How do you get a small protein to hold on to a helical surface where greasy side chains sit right beside charged ones? Covering the hydrocarbon is favorable, but any polar group buried along with it gives up water and needs a new partner. That is the problem posed by our target, the flagellar protein FliT from Priestia.

Here is the target: MNAVKEAYKLTLKLQQELSQKEHDRDKHIQNIEQLLNDRDIAIKLIKPPFLAEEKELGREMVKLNDSIDEKLREIRFNISKDIKALKNRERGQNRYVNPYGIESHDGTFYDKRK

And here is our starting point, a 74-residue minibinder: MNDEIELLIVTVKLIQLRLEALFLKVPPSEIKEELRRMKETASEPAREKIEKFEENFEDIFEYLEEEEEEEEEQ

Co-folded model of the target and the binder:
């Protein structure tokens, strides 16, 4: 068993799960948590030295994992947005059509601010 | 629910640090500083998760310190 390949496979499954449109938020989060737990086990088995193919998969996992972080933050943002929308309904109809304009800035330059 | 998603985000960031250490050879000093920063802003459940994950870094830190010594000689 190759731990790098196993972790990469689970990372792809995580990305696929996060790309699906959720209709049951609790179950969606449970699936993500299960995949993260499974991936944790595989990642603990990853040990150097690495073959060239493993180094490439590792670099790809870093990028995929960063994308997974962004998707999870979107889910958190959507939860916060839903709470805010409920508060706005006190006054009446929500004229706010598209709140997605506040989601993550996909510019690489934003990372350098940190 | 929001606590759960926060913990998942923390988990993903901890894994990011581990992957960066293993595959991008980010030095242990940078990883330890980021872990410290994460704990300073973390809720209590998140802090506990970070501390448990730090135990899993011990092997990686030992490996990276050996690599760091070799590169510093050059």
């Amino acid at each position: 068993m190759n731990a790098v390949k196993e972790a990469y496979k689970l990372t792809l499954k995580l990305q696929q799960e996060l790309s699906q449109k959720e209709h049951d938020r609790d179950k969606h989060i449970q699936n993500i948590e299960q995949l993260l737990n499974d991936r944790d086990i595989a990642i603990k088995l990853i040990k150097p030295p690495f073959l060239a193919e493993e180094k490439e998969l590792g670099r790809e996992m870093v990028k995929l994992n960063d994308s997974i972080d962004e998707k999870l933050r979107e889910i958190r943002f959507n939860i916060s947005k839903d709470i805010k929308a409920l508060k706005n309904r006190e006054r009446g109809q929500n004229r706010y059509v598209n709140p997605y304009g506040i989601e993550s800035h996909d510019g690489t330059f934003y990372d350098k601010r940190k | 629910m929001n606590d759960e998603i926060e913990l998942l985000i923390v988990t993903v960031k901890l894994i990011q640090l581990r992957l960066e250490a293993l595959f991008l050879k980010v030095p242990p000093s940078e990883i330890k500083e980021e872990l410290r920063r994460m704990k300073e802003t973390a809720s209590e459940p998140a802090r506990e998760k970070i501390e448990k994950f730090e135990e899993n870094f011990e092997d990686i830190f030992e490996y990276l310190e050996e690599e760091e010594e070799e590169e510093e000689e050059q």

Every structure we discuss is computed, and every outcome is a prediction from those models, with nothing measured.

The binder lays its first helix along the target, and its third helix touches the edge of the site. For now, this is the best design so far.

## Design 1: I9N, V12L and F53R

Versus the starting design, the I9N, V12L, F53R variant is probably the weaker binder. In the first helix, Ile9 rests on the target's Leu72, Arg73 and Arg76, whereas Asn9 only grazes Arg76. Val12 fits among target Leu36, Ile68, Asp69 and Leu72; the longer leucine keeps only Leu72. Arg53 pairs with target Asp40 but sits near the positive Lys44. Lost packing plausibly outweighs that salt bridge, and we keep the start.

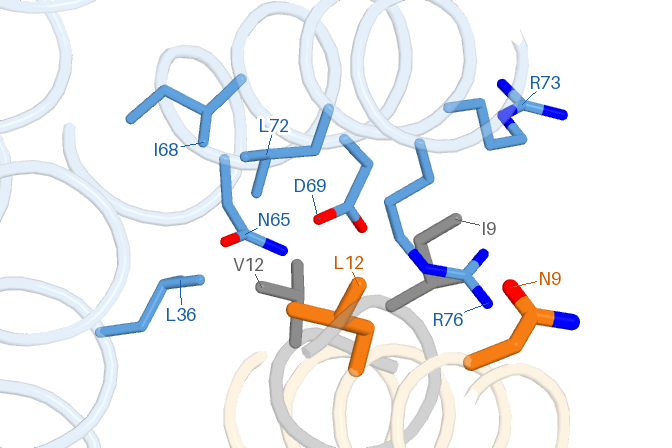
V12L and I9N near target Leu36, Ile68, Leu72 and Arg76, with old side chains gray, new ones orange and target residues blue. Throughout, dashed lines are the polar contacts of just the one model drawn; a bond that most other predictions lack is treated as absent in the text.

## Design 2: I15L and L24G

As far as binding goes, I15L with L24G is predicted to be detrimental. Leu15 stays on the target's Ile43 and trades Arg39 for Asp40. Gly24, with no side chain, loses leucine's contact with target Val62. Glycine also tends to loosen helices, though either mutation could be responsible.

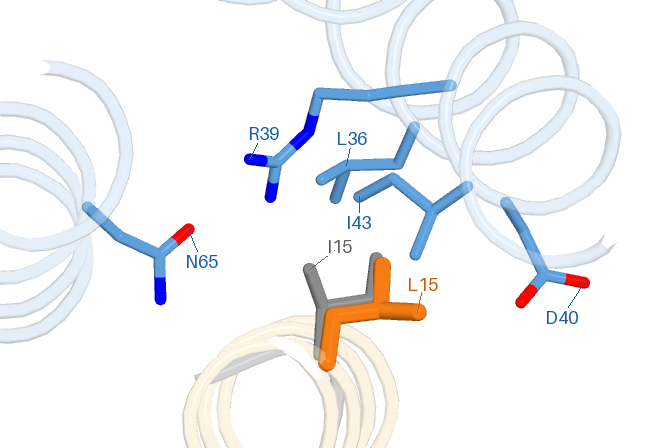
I15L beside target Arg39, Asp40 and Ile43.

## Design 3: E6Y and N56A

Against the best design so far, E6Y with N56A is predicted to leave binding about unchanged. Tyr6 still leans on the target's Arg76, without glutamate's salt bridge, and Ala56 lets go of target Lys44. Binder Asn2 picks up a hydrogen bond to Arg76, which may compensate. A tie is not carried forward.

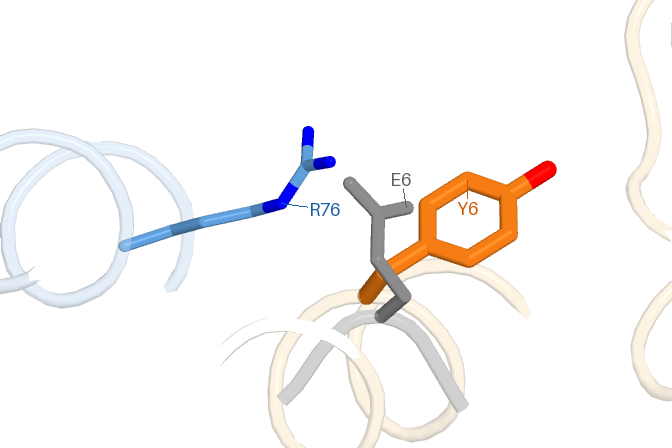
E6Y beside target Arg76.

## Design 4: Q16V and Y63T

One would expect the Q16V, Y63T variant to bind more weakly. Gln16 hydrogen-bonds to the target's Asn65 and the backbone of Val62; valine can only lie against Asn65. In the third helix, Thr63 still touches target Pro48. Covering polar groups without pairing them may be the cost, but the mutations come together.

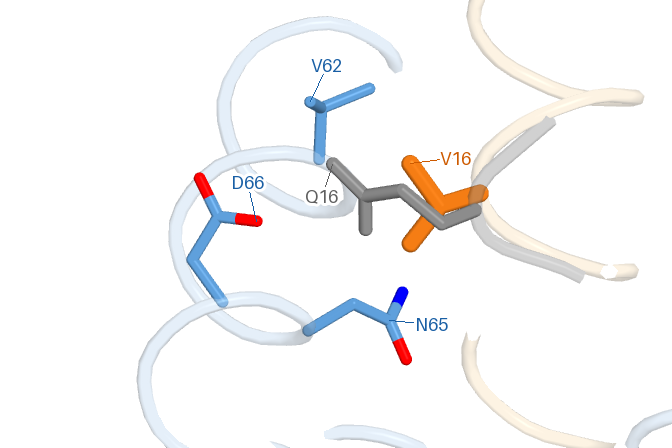
Q16V among target Val62, Asn65 and Asp66.

## Design 5: Q16E

The Q16E substitution, on its own, is roughly neutral for predicted affinity. That is interesting, because glutamate loses the amide's hydrogen bonds and brings a negative charge near the target's Asp66. Those particular bonds seem dispensable, and we stay with the start.

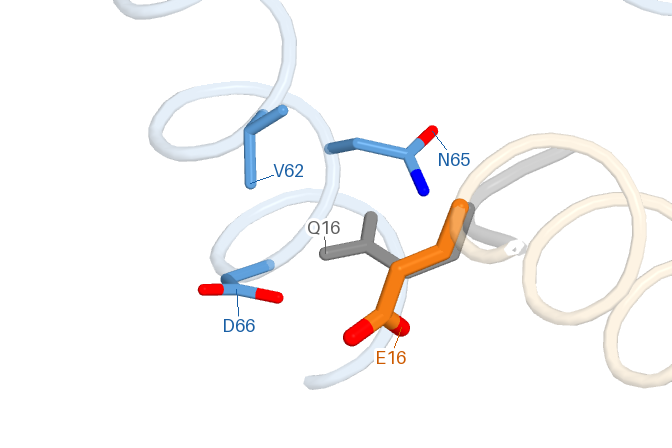
Q16E near target Asn65 and Asp66.

## Design 6: E6L and Q16K

E6L with Q16K is likely neutral for binding. Lys16 replaces glutamine's hydrogen bonds with a salt bridge to the target's Asp66, while Leu6 keeps the packing on target Arg76 but forfeits the salt bridge there. Gain and loss may cancel, or neither may matter much. The start stands.

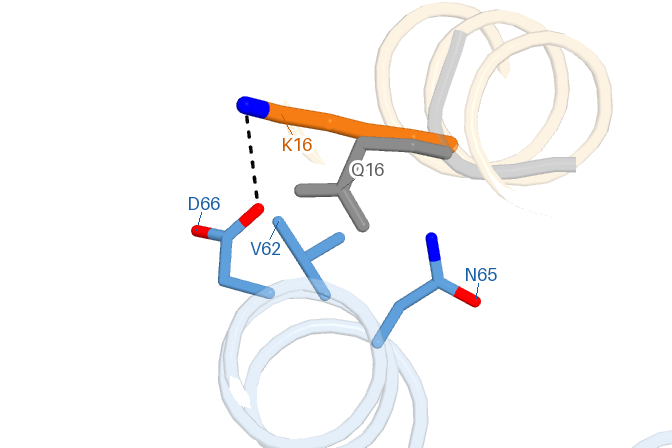
Q16K near target Asn65 and Asp66.

## Design 7: V12I and F23L

Versus the best design so far, the V12I, F23L variant is probably a far weaker binder. The model cannot place it reliably, so there are no new contacts to read. Both original residues are well surrounded: Val12 near the target's Leu36 and Leu72, and Phe23 by target Val4, Ile46, Phe50, Lys55 and Gly58. Even conservative swaps may spoil such close fits.

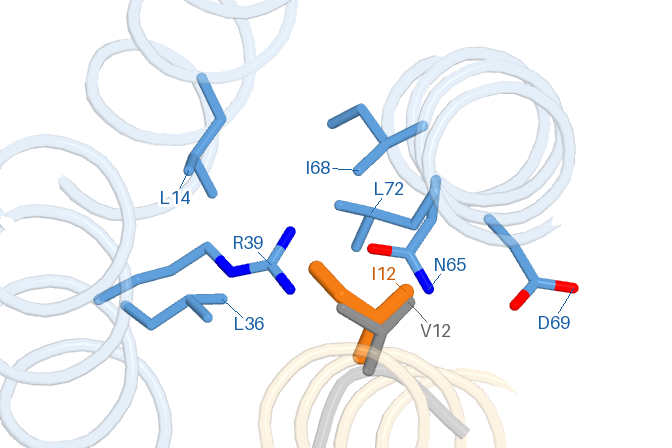
V12I with target Leu36, Ile68 and Leu72.

## Design 8: I5M and I15Q

For binding, I5M with I15Q is expected to be detrimental. The binder adopts a different pose. Position 5 leaves the target's Ile75 and Arg76 for Val4, Phe50, Glu54 and Lys55. Position 15 leaves target Arg39 and Ile43 to hydrogen-bond with Asn65 and Asp66. With everything rearranged, we learn little about either mutation in its original setting.

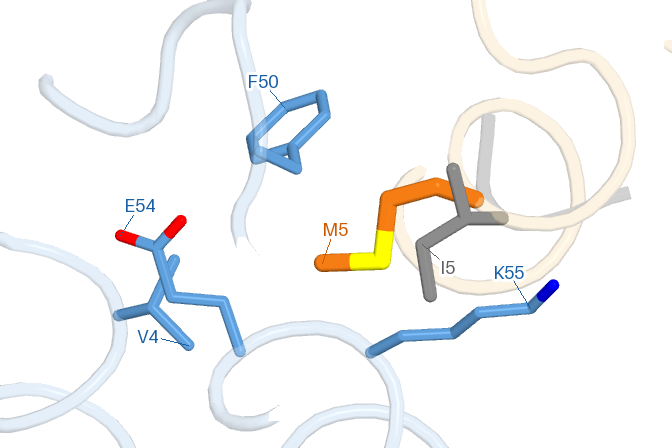
I5M near target Val4, Phe50, Glu54 and Lys55, with the old binder laid onto the new pose.

## Design 9: F23L and Y63M

F23L with Y63M is predicted to make a much poorer binder. Met63 keeps tyrosine's contact with the target's Pro48. Leu23, however, retains only target Phe50 and Gly58, and neighboring binder Leu22 loses target Ile46. Both designs carrying F23L fall sharply, which suggests this pocket needs the broad aromatic ring, although neither isolates the mutation.

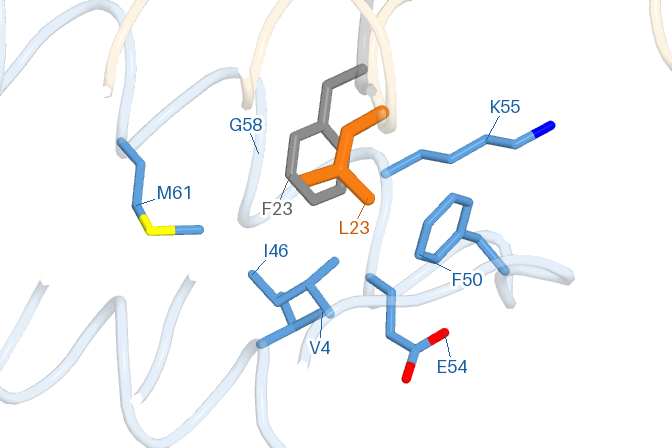
F23L among target Val4, Ile46, Phe50, Lys55 and Gly58.

## Design 10: Q16F and D59K

We would expect the Q16F, D59K variant to bind more weakly than the best design so far. Phe16 covers the target's Val62 and Asn65 but cannot hydrogen-bond as glutamine does. Lys59 gives up aspartate's salt bridge to target Lys47 and finds no steady partner. Either loss could explain the result.

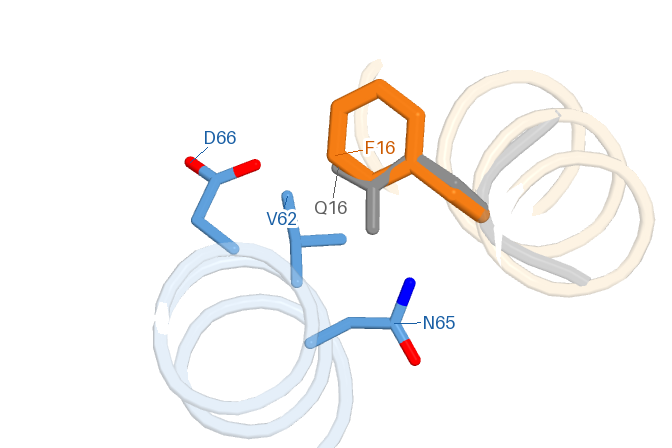
Q16F against target Val62 and Asn65.

## Design 11: L19Y and N56W

The L19Y and N56W mutations leave predicted affinity about the same, but the pose changes. Leu19 sits on the target's Met61 and Asn65, whereas Tyr19 lands on Leu36 and Leu72 and hydrogen-bonds to Glu33. Position 56 leaves target Lys44 and just brushes Arg73. A similar outcome can hide a different complex. We keep the start.

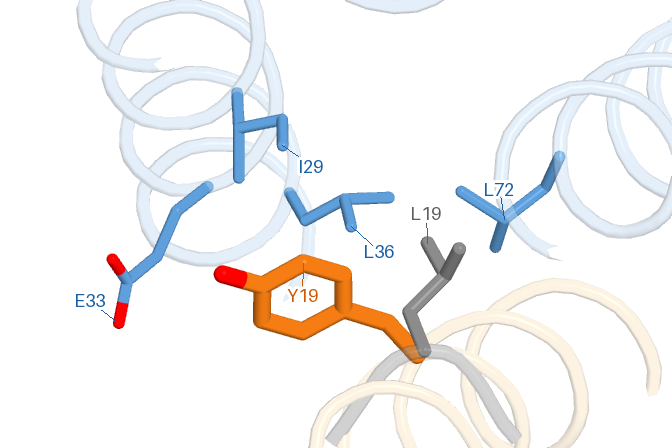
L19Y near target Glu33, Leu36 and Leu72, with the old binder laid onto the new pose.

## Design 12: N2E and I15Q

N2E with I15Q is likely beneficial for binding. Glu2 reaches the target's Ile83, where asparagine had no steady contact. Ile15 simply packs on target Arg39 and Ile43. Gln15 keeps Ile43, adds Asp40, and hydrogen-bonds to Arg39 and the backbone of Leu36. Glutamine seems suited to this mixed patch, offering a carbon stem and a polar tip. Both mutations go forward in the new best design so far.

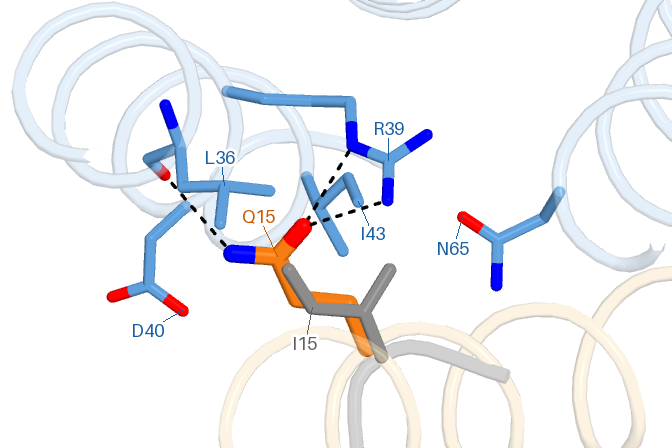
I15Q among target Leu36, Arg39, Asp40 and Ile43.

## Design 13: Q16L, L19A and L24A

Versus that new best, the Q16L, L19A, L24A variant is probably the weaker binder. Leu16 packs on the target's Val62 and Asn65 but loses the hydrogen bonds to Asn65 and Asp66. Ala19 hardly reaches the target, where leucine covers Ile43 and Met61, and Ala24 abandons target Arg59 and Val62. This stretch of helix appears underfilled, so we set the design aside.

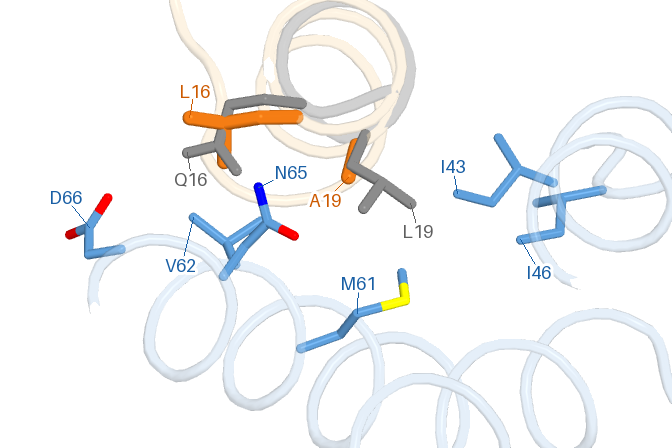
Q16L and L19A near target Ile43, Met61, Val62 and Asn65.

## Design 14: M1S, E4Q and N56D

As far as binding goes, M1S, E4Q and N56D together are predicted to be beneficial. Ser1, like methionine, only skims the target. Glu4 sits near the target's negative Asp26; neutral Gln4 removes that repulsion, rests on Ile29 and hydrogen-bonds to Glu33. Asp56 forms a salt bridge with target Lys44, where Asn56 now has no steady contact. Better charge matching is a plausible reason, and all three mutations are carried forward.

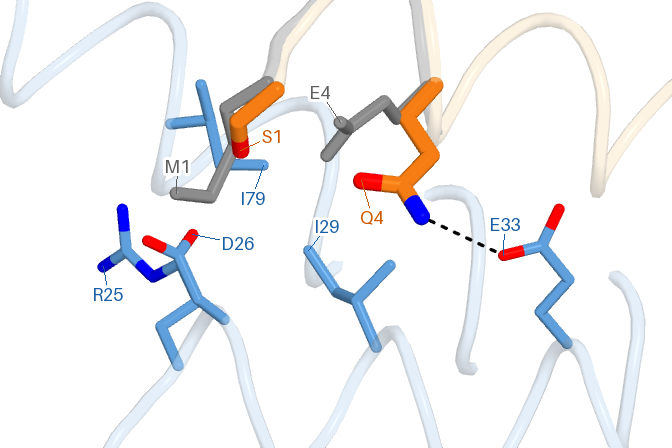
M1S and E4Q near target Asp26, Ile29 and Glu33.

## Design 15: Q4E, V12Q and Q15I

Against the best design so far, Q4E, V12Q and Q15I are predicted to leave a much poorer binder. Glu4 loses the hydrogen bond to the target's Glu33, and Ile15 loses those to Leu36 and Arg39. Gln12 finds hydrogen bonds to target Arg39 and Asn65, but drops valine's contact with Leu36 and puts an amide in a largely greasy pocket. All three may contribute.

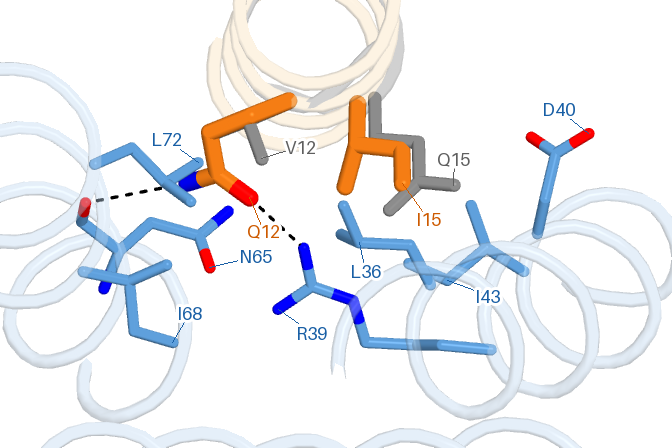
V12Q and Q15I among target Leu36, Arg39, Ile43, Asn65 and Leu72.

## Design 16: R18Y, L19Y and E20V

One would expect the R18Y, L19Y, E20V variant to bind more weakly. Each position keeps its target partners: Ile43 for 18, Ile43 and Met61 for 19, Val62 for 20. Tyr18 even adds a hydrogen bond to the backbone of target Ile46. But binder Leu22 and Phe23 both lose Ile46, so the new rings may disturb the packing next door.

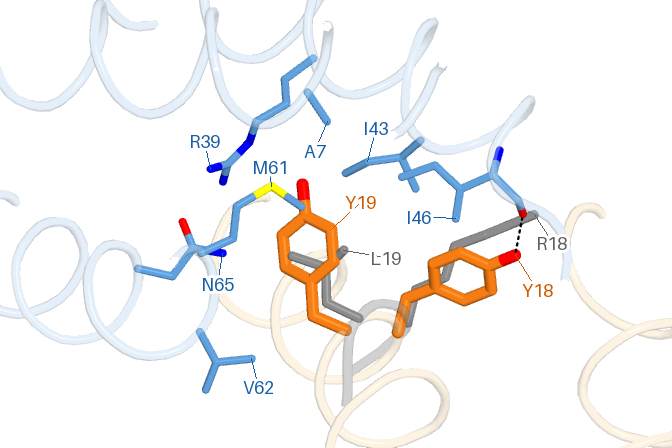
L19Y and R18Y near target Ile43, Ile46 and Met61.

## Design 17: E6D and I9L

The E6D and I9L mutations are about neutral for computed affinity. Asp6 preserves the salt bridge to the target's Arg76, and Leu9 covers Leu72, Arg73 and Arg76 as isoleucine does. The chemistry is conserved, and the best design so far stays as it is.

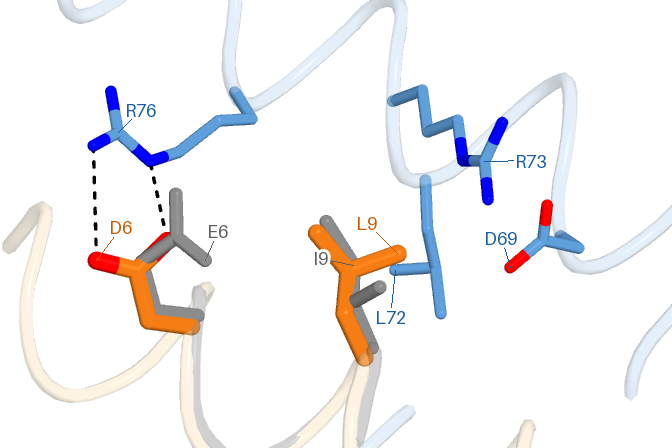
I9L and E6D beside target Leu72, Arg73 and Arg76.

## Design 18: F61A

F61A is likely beneficial for binding, relative to the best design so far. Neither phenylalanine nor alanine at this third-helix position touches the target steadily, so the contacts offer no explanation. The binder's own helices might settle differently, but that is a guess. We carry the mutation forward.

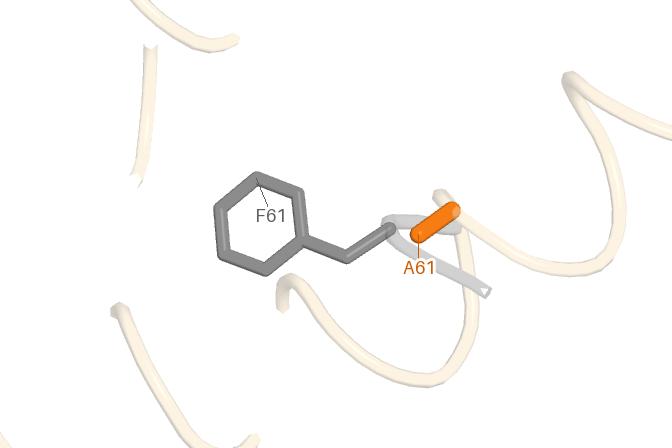
F61A, with no target residue close enough to be drawn.

## Design 19: Q15I

Versus the best design so far, the Q15I variant is probably the weaker binder. Isoleucine keeps only the target's Ile43, losing Asp40 and the hydrogen bonds to Arg39 and the Leu36 backbone. Binder Gln16 also loses its bond to target Asp66. Because this mutation comes alone, we can say that glutamine itself is favored here, presumably for its polar tip.

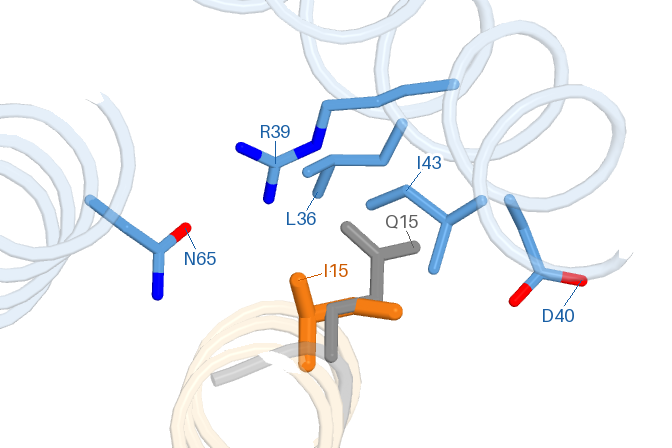
Q15I among target Leu36, Arg39, Asp40 and Ile43.

## What this target wants

The best overall is design 18, which carries M1S, N2E, E4Q, I15Q, N56D and F61A. It is predicted to bind far better than the start, with a confidently modelled interface.

Its sequence is: SEDQIELLIVTVKLQQLRLEALFLKVPPSEIKEELRRMKETASEPAREKIEKFEEDFEDIAEYLEEEEEEEEEQ

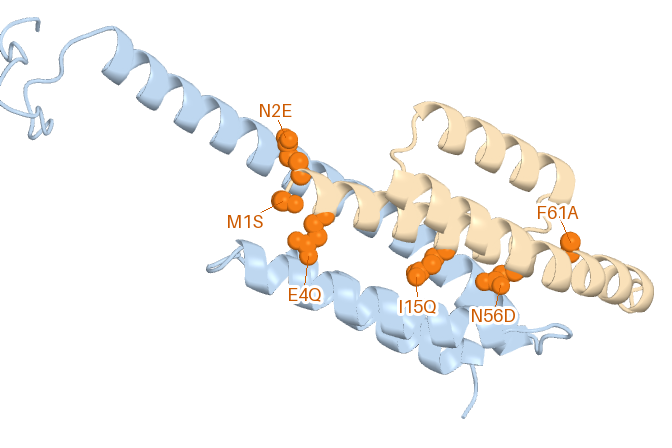
The final complex, with the target pale blue, the binder pale orange and side chains that differ from the start as orange spheres.

The predictions favor a hydrophobic stripe along the binder's first helix. Ile5, Leu8 and isoleucine or leucine at 9 cover the surface around target Leu36, Leu72 and Arg76, with a compact valine at 12. Farther along, Leu19, Leu22 and Leu24 flank an aromatic Phe23, which sits by target Ile46 and Phe50.

Beside that stripe, they favor matched polar groups. The clearest case is the binder's Gln15, facing target Arg39 and the Leu36 backbone. Binder Gln4 near target Glu33 and binder Asp56 opposite target Lys44 are supported only jointly. Binder position 16 tolerates glutamine, glutamate or lysine, position 6 is permissive, and alanine is preferred to phenylalanine at 61 for reasons unknown.

The predictions argue against enlarging the binder's Val12, shrinking Phe23, trimming the leucines at 19 and 24, or making position 16 hydrophobic, though each warning comes from combined mutations. The firmest is to avoid isoleucine at 15, where the target offers hydrogen bonds as well as a surface to pack against.